# Reading mutations in a minibinder for TnpV

The target is the TnpV protein: MMELAYTMQGDYLIPDLVLPEEEMHIGKYGMLRKAYLKNHRKGTYASLMMSGKLNGHLKEIDRISKERIEMITAKLLEYNPAPGKTIDPMGWAGHMNNLRHSAEESVLTELVYN

The starting binder is: MTEDEIFERFEEAAALYFKGSEEYVRSGKATPEELAEINANGAEMRKFWNMLGEIDAEREEAENQ

Co-folded model of the target and the binder:
Amino acid sequence: MMELAYTMQGDYLIPDLVLPEEEMHIGKYGMLRKAYLKNHRKGTYASLMMSGKLNGHLKEIDRISKERIEMITAKLLEYNPAPGKTIDPMGWAGHMNNLRHSAEESVLTELVYN
Amino acid sequence: MTEDEIFERFEEAAALYFKGSEEYVRSGKATPEELAEINANGAEMRKFWNMLGEIDAEREEAENQ
């Protein structure tokens, strides 16, 4: 008879054989979230590993972060118009980069470093 | 033990537990010794996991004071 380790769920021990998902598909914000959890939320990191949900959580954080950065950048651009791209291409690029960095800082604070 | 030492022990036990578990799932076979090792590593993993949870709970309580 083959026996595996168990996790408590309510009053029952349940076999704890959950294979981890691959890390290579978690993206930039997923990697930042992983580092943050390992350094500052070790109990949360351990719990996600124990449930086999770590990589799924990291992928979801990456997906949501990218979507929110695009949404916030578009909103910031609406209120802070860029110079004409053809007339001032360097000014346009710098402005767009500044808006994106502002959006990214907001998303990092709200979703990744929390 | 410090939180960092507890986490290191947790990671070591977890790596061994998942490695043994993956080999078992892949092969469909394990000796009694291999099963005992998997279960021992899982038990150590859970022990240090609980300790990390206690540290988190104490930290959250202190932050709410």
């Amino acid at each position: 008879m083959m026996e595996l380790a168990y996790t408590m769920q309510g009053d029952y021990l349940i076999p704890d054989l959950v294979l981890p998902e691959e890390e290579m598909h978690i993206g930039k914000y997923g990697m930042l979230r992983k580092a943050y959890l390992k350094n500052h939320r070790k109990g949360t990191y351990a719990s996600l590993m124990m449930s086999g949900k770590l990589n799924g959580h990291l992928k979801e954080i990456d997906r949501i972060s990218k979507e929110r950065i695009e949404m916030i950048t578009a909103k910031l651009l609406e209120y802070n118009p860029a110079p004409g791209k053809t007339i001032d291409p360097m000014g346009w690029a710098g402005h767009m980069n500044n808006l994106r960095h502002s959006a990214e800082e907001s998303v990092l604070t709200e979703l990744v470093y929390n | 033990m410090t939180e960092d030492e507890i986490f290191e022990r947790f990671e070591e036990a977890a790596a061994l537990y998942f490695k043994g578990s993956e080999e078992y799932v892949r092969s469909g076979k394990a000796t009694p010794e291999e099963l005992a090792e998997i279960n021992a590593n899982g038990a150590e993993m859970r022990k240090f996991w609980n300790m990390l949870g206690e540290i988190d709970a104490e930290r959250e309580e202190a932050e709410n004071q």

Every structure and binding outcome here is predicted by computer, and none is measured.

## Round 1: alanine for Phe7, isoleucine for Leu35

Is a binder with alanine in place of Phe7 and isoleucine in place of Leu35 an upgrade? No, it is a large predicted downgrade.

Phe7, on the binder's first helix, rests against the target's Lys38, Lys42 and Tyr45, while Leu35, on its second, makes no lasting contact. The variant cannot be placed reliably, plausibly because alanine is too small to cover the lysine stems and tyrosine ring. The starting design remains the incumbent, the best so far.

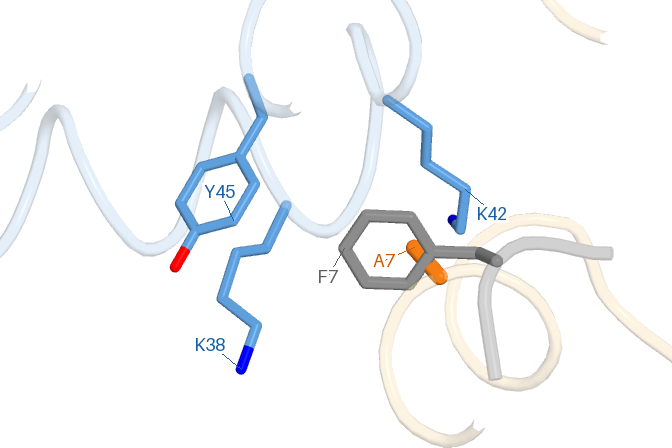
Alanine (orange) in place of Phe7 (gray), overlaid on the earlier pose, with target Lys38, Lys42 and Tyr45 (blue). Only one of the repeated predictions is pictured each time, with dashes for its possible hydrogen bonds; the text follows the consensus of the predictions, so the two can differ.

## Round 2: glutamine for Leu35, methionine for Arg46

Are glutamine in place of Leu35 and methionine in place of Arg46 favourable for binding? No, the prediction is unfavourable.

Arg46, on the binder's second helix, lies against target Tyr6, and the variant finds no convincing position. Arginine pairs well with aromatic rings, but either mutation could be responsible. The incumbent stays.

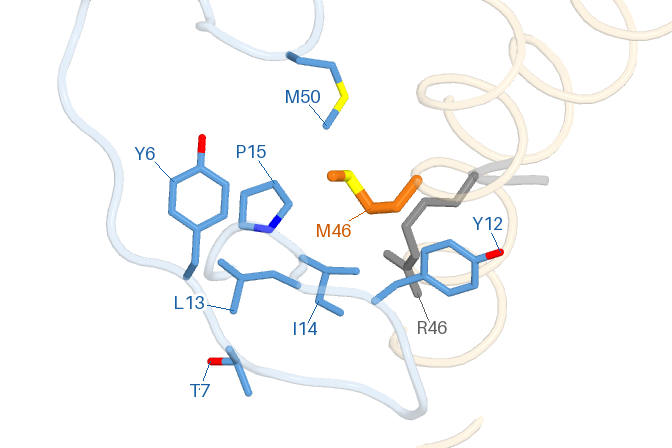
Methionine in place of Arg46, with target residues including Tyr6 and Met50.

## Round 3: valine for Phe7, glycine for Leu52

With valine in place of Phe7 and glycine in place of Leu52, does binding go down? Yes, predicted binding drops sharply.

Binder Leu52 only grazes target Lys42, Gly43 and Ala46, but glycine may loosen the second helix, and valine probably lacks the reach of Phe7. No dependable pose emerges, and neither mutation is kept.

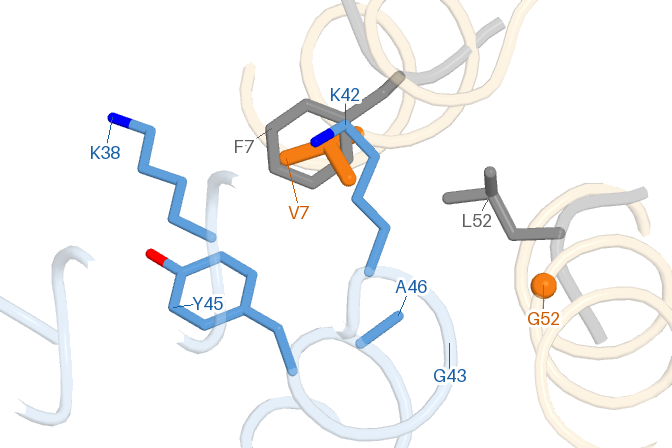
Valine in place of Phe7 and glycine in place of Leu52, with target Lys38, Lys42, Gly43, Tyr45 and Ala46.

## Round 4: glutamine for Phe7, tryptophan for Leu35

Is glutamine in place of Phe7, with tryptophan in place of Leu35, an upgrade? No, the modelled result is a steep downgrade.

The binder's placement becomes uncertain. Since Leu35 has no stable hold on the target, the likelier cause is putting a polar amide where Phe7 supplies nonpolar packing. The incumbent stands.

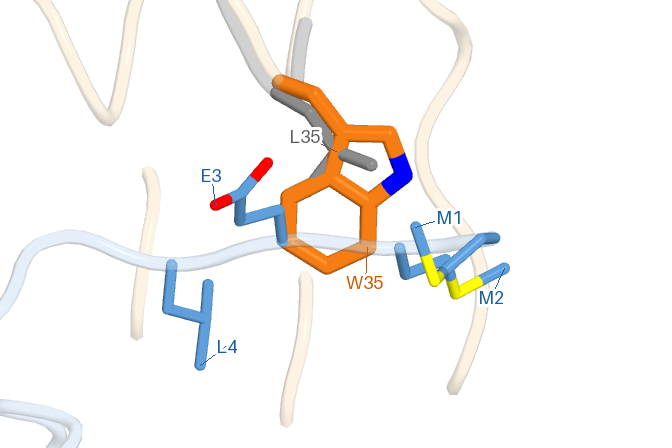
Tryptophan in place of Leu35, overlaid on the earlier pose, with target Met1, Met2, Glu3 and Leu4.

## Round 5: methionine for Phe7, tryptophan for Glu11

Would you call methionine in place of Phe7 and tryptophan in place of Glu11 favourable? They are predicted to be strongly unfavourable.

Binder Glu11 forms a salt bridge with target Lys38, which tryptophan cannot do. Methionine is hydrophobic but more flexible than phenylalanine. Disturbing both neighbours together may explain why no clear pose survives, and both mutations are dropped.

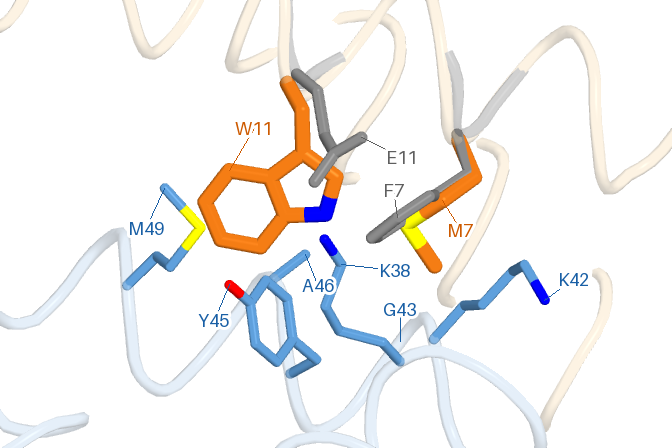
Methionine in place of Phe7 and tryptophan in place of Glu11, overlaid on the earlier pose, with target residues including Lys38, Lys42 and Tyr45.

## Round 6: asparagine for Glu11, lysine for Arg46

If we put asparagine in place of Glu11 and lysine in place of Arg46, does binding fall? No, it holds about steady in the prediction.

Asn11 gives up the salt bridge and merely brushes target Tyr45 and Met49. Lys46 leaves target Tyr6 and skims Met50, and binder Val25 loses target Leu17. These lost contacts appear dispensable, but without a gain the incumbent stays.

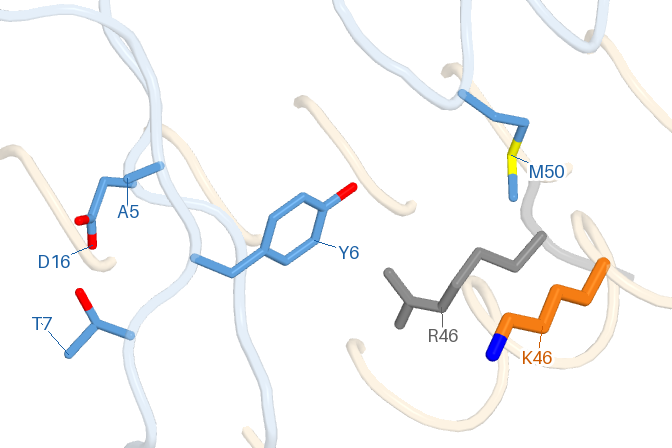
Lysine in place of Arg46, with target Ala5, Tyr6, Thr7, Asp16 and Met50.

## Round 7: aspartate for Phe7, leucine for Tyr24

Do aspartate in place of Phe7 and leucine in place of Tyr24 make an upgrade? No, they make a severe computed downgrade.

An acid might seem suited to target Lys38 and Lys42, yet no trustworthy pose results. That patch probably needs its hydrocarbon covered, which aspartate cannot manage. Binder Tyr24 has no regular contact to lose. The pair is discarded.

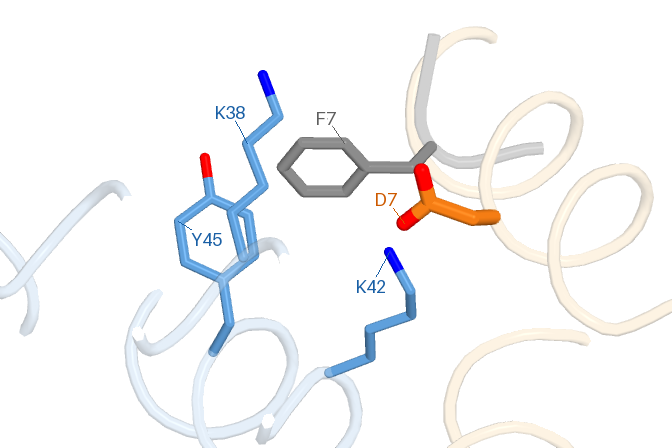
Aspartate in place of Phe7, with target Lys38, Lys42 and Tyr45.

## Round 8: glutamine for Phe7, threonine for Tyr17

Is it favourable to have glutamine in place of Phe7 and threonine in place of Tyr17? No, it is modelled as highly unfavourable.

Binder Tyr17 touches target Leu17 only lightly, and the variant has no settled position. Glutamine at position 7 has now fared badly with different partners, which points toward the shared mutation. The incumbent is unchanged.

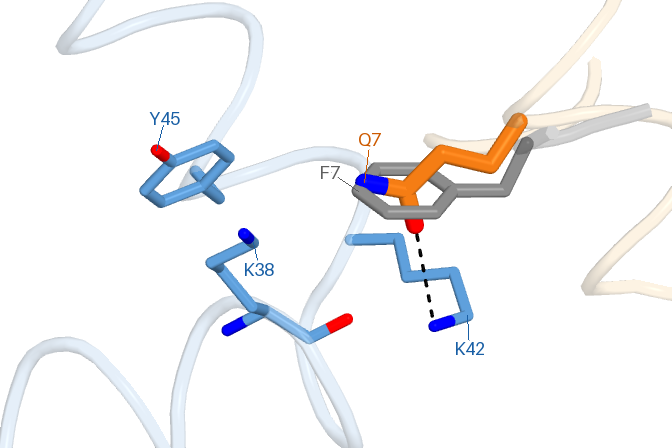
Glutamine in place of Phe7, with target Lys38, Lys42 and Tyr45.

## Round 9: asparagine for Phe7, glutamine for Met45

Does binding go down with asparagine in place of Phe7 and glutamine in place of Met45? Yes, it is predicted to drop a long way.

Binder Met45 nestles against target Met50, so each helix trades a hydrophobic contact residue for an amide. Either loss could explain the unreliable placement, and neither mutation goes forward.

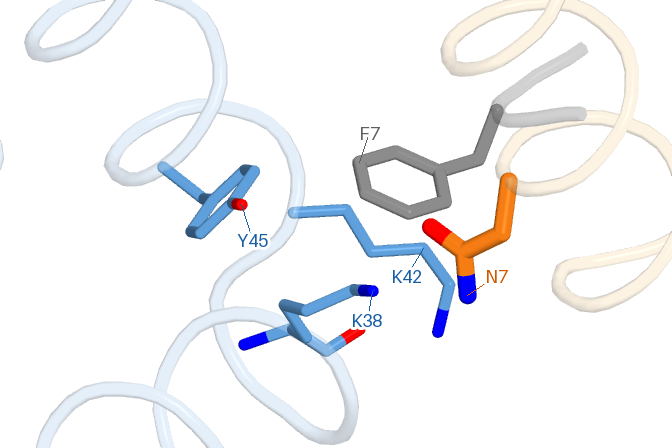
Asparagine in place of Phe7, overlaid on the earlier pose, with target Lys38, Lys42 and Tyr45.

## Round 10: aspartate for Phe10, tryptophan for Tyr24

Is aspartate in place of Phe10, with tryptophan in place of Tyr24, an upgrade? No, the prediction is a major downgrade.

Phe10, on the binder's first helix, covers target Ala46, Met49 and Met50. Burying a charge on that nonpolar surface is costly and probably explains the lack of a credible pose, although Trp24 may contribute. The incumbent holds.

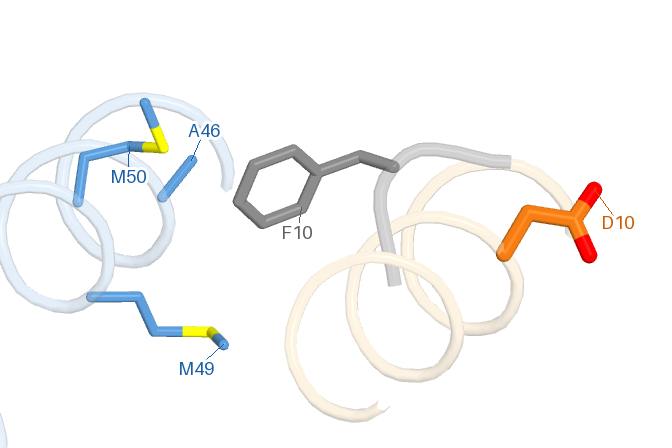
Aspartate in place of Phe10, overlaid on the earlier pose, with target Ala46, Met49 and Met50.

## Round 11: isoleucine for Leu35, glutamate for Asp56

Are isoleucine in place of Leu35 and glutamate in place of Asp56 favourable? Yes, the prediction is favourable, and this becomes the incumbent.

Asp56, on the binder's second helix, scarcely reaches target Gly43 and Thr44. Glutamate, one carbon longer, hydrogen-bonds to both backbones and the Thr44 side chain, and rests against target Arg41 and Gly43. That reach is the likely benefit, since position 35 still makes no lasting contact. The pose shifts, and binder Val25 leaves target Leu17.

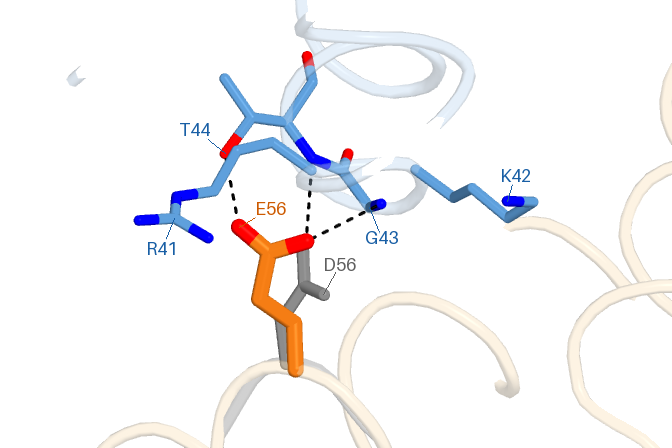
Glutamate in place of Asp56, the old binder overlaid on the new pose, with target Arg41, Lys42, Gly43 and Thr44.

## Round 12: glutamate for Asp4, alanine for Ser21

If we introduce glutamate in place of Asp4 and alanine in place of Ser21, does binding weaken? Yes, computed binding drops steeply.

On the binder's first helix, Asp4 forms a salt bridge with target Lys42, and Ser21 now sits against target Ile14. The longer acid may fit poorly, or the serine hydroxyl may matter, but the variant's pose is too uncertain to tell. Neither mutation is kept.

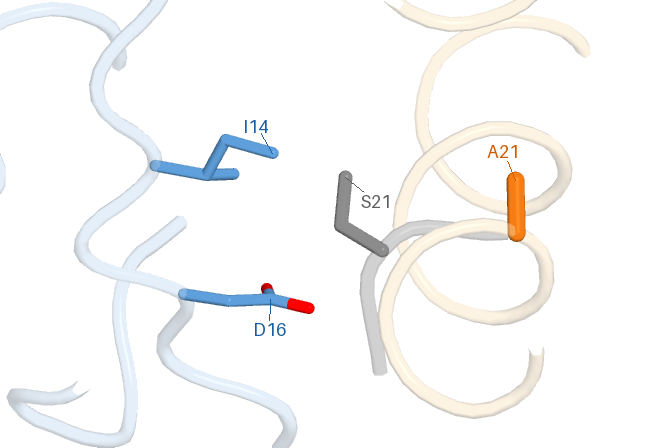
Alanine in place of Ser21, overlaid on the earlier pose, with target Ile14 and Asp16.

## Round 13: glycine for Glu22, isoleucine for Gly53

Is glycine in place of Glu22, with isoleucine in place of Gly53, an upgrade? Yes, it is a predicted upgrade, and both join the incumbent.

Binder Gly53 hardly meets target Gly43, whereas isoleucine presses against it, plausibly filling space beside a residue with no side chain. The pose shifts, binder Leu52 settles against target Lys42, and binder Glu60 gains a salt bridge with target Arg41. Position 22 has no consistent contact before or after, so its role is unexplained.

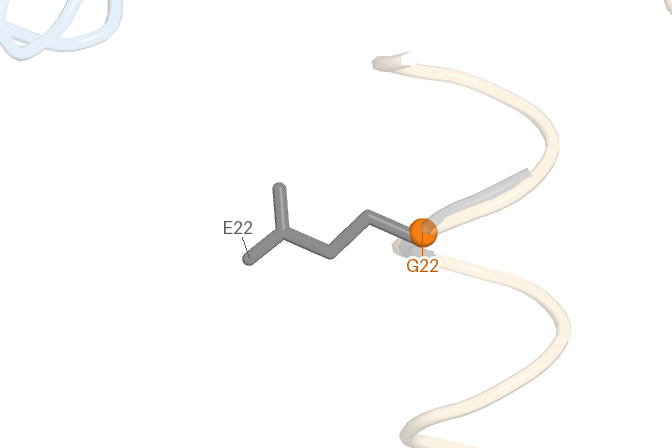
Glycine in place of Glu22, the old binder overlaid on the new pose, with no target residue near enough to draw.

## Round 14: leucine for Ile35, glycine for Trp49

Would you call leucine in place of Ile35 and glycine in place of Trp49 favourable? They are favourable as modelled, and both are carried forward.

Binder Trp49 covers target Ala46, Ser47 and Met50 and hydrogen-bonds to Ser47, while glycine only grazes Ala46 and Met50. However, the pose shifts, and binder Phe10, Tyr24 and Ile53 gain packing against target Tyr45, Leu17 and Ser47, respectively. Removing the bulky ring may let the helices seat better. Position 35 still has no stable contact, though its effect is not isolated.

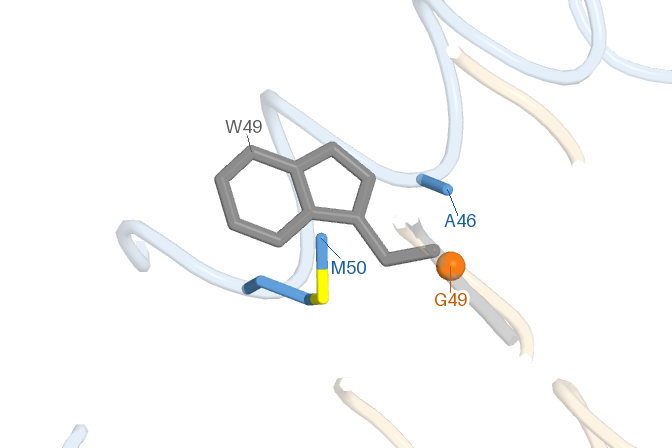
Glycine in place of Trp49, the old binder overlaid on the new pose, with target Ala46 and Met50.

## Round 15: threonine for Ala36, lysine for Glu60

Does binding fall with threonine in place of Ala36 and lysine in place of Glu60? No, it is expected to hold roughly steady.

By now binder Glu60 only brushes target Arg41, so there is apparently little to lose when lysine fails to engage. Neither residue at position 36 holds on to the target. The incumbent stays.

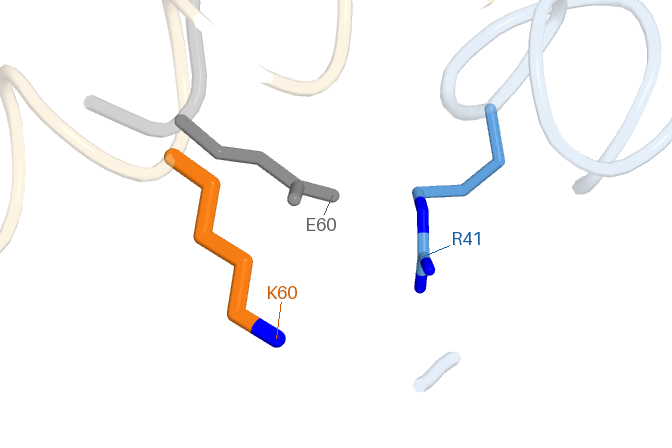
Lysine in place of Glu60, with target Arg41.

## Round 16: leucine for Phe7, glutamine for Glu56

Is leucine in place of Phe7, with glutamine in place of Glu56, an upgrade? No, the prediction is more of a sidegrade.

Leu7 keeps target Lys42 and Tyr45 but loses Lys38. Gln56 reproduces glutamate's contacts, suggesting that reach and hydrogen bonding matter more there than charge. Binder Glu11 gains packing and a hydrogen bond with target Tyr45, and binder Tyr17 meets target Leu17, perhaps compensating. The incumbent is retained.

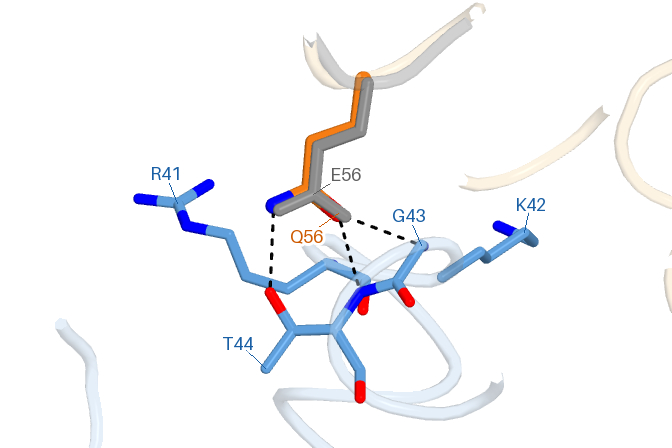
Glutamine in place of Glu56, with target Arg41, Lys42, Gly43 and Thr44.

## Round 17: isoleucine for Phe7, arginine for Ala14

Are isoleucine in place of Phe7 and arginine in place of Ala14 favourable? No, they are computed to be unfavourable, and the incumbent stands.

Ile7, like leucine, keeps target Lys42 and Tyr45, while Arg14 leans on target Met49, which alanine only skims. The pose shifts: binder Phe10 loses target Tyr45, and binder Tyr17 loses its packing and backbone hydrogen bond with target Val18. New contacts from binder Glu11, Tyr24 and Leu52 to target Tyr45, Gln9 and Ala46, respectively, apparently fall short. Either arginine's bulk or isoleucine's branching could be responsible.

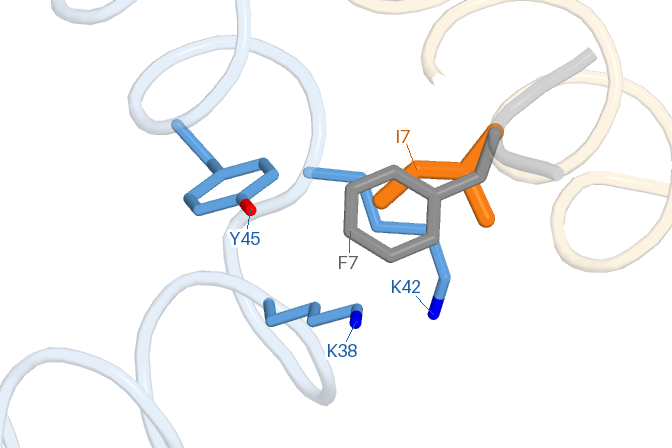
Isoleucine in place of Phe7, with target Lys38, Lys42 and Tyr45.

## What TnpV wants from a binder

The best design comes from round 14 and is predicted to be far better than the start. It has glycine in place of both Glu22 and Trp49, isoleucine in place of Gly53, and glutamate in place of Asp56, and its interface is modelled with confidence.

Its sequence is: MTEDEIFERFEEAAALYFKGSGEYVRSGKATPEELAEINANGAEMRKFGNMLIEIEAEREEAENQ

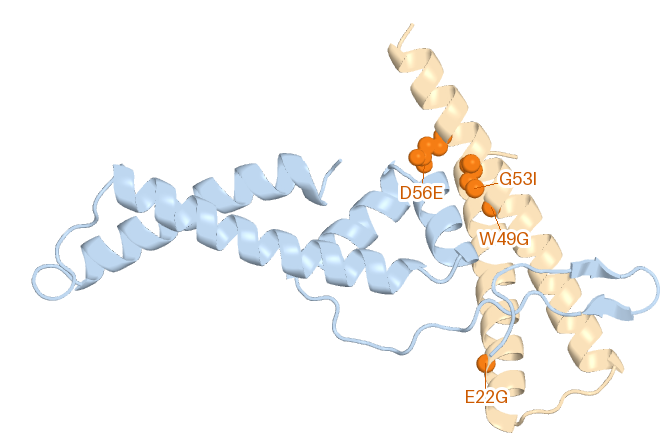
The final complex, with the target pale blue, the binder pale orange and side chains that differ from the start as orange spheres.

The predictions favour large hydrophobic side chains at binder positions 7 and 10, covering the target's helical surface from Lys38 to Met50. Phenylalanine serves at both, and leucine is tolerated at 7 in a later design alongside Gln56. Nearby, binder Asp4 and Glu11 pair with target Lys42 and Lys38, although the Glu11 bridge appears dispensable. Binder Tyr17, Phe18, Tyr24 and Val25 add aromatic and nonpolar packing along the target's Leu17 to Pro20 loop.

On the second helix, the predictions favour glutamate or glutamine at 56, long enough to hydrogen-bond with target Gly43 and Thr44. They also favour isoleucine at 53 with little bulk at 49, while binder Met45 and Arg46 cover target Met50.

They argue against small or polar residues at 7, aspartate at 10, and the combination of Glu4 with Ala21. Because every round pairs its mutations, these preferences for single positions remain inferences.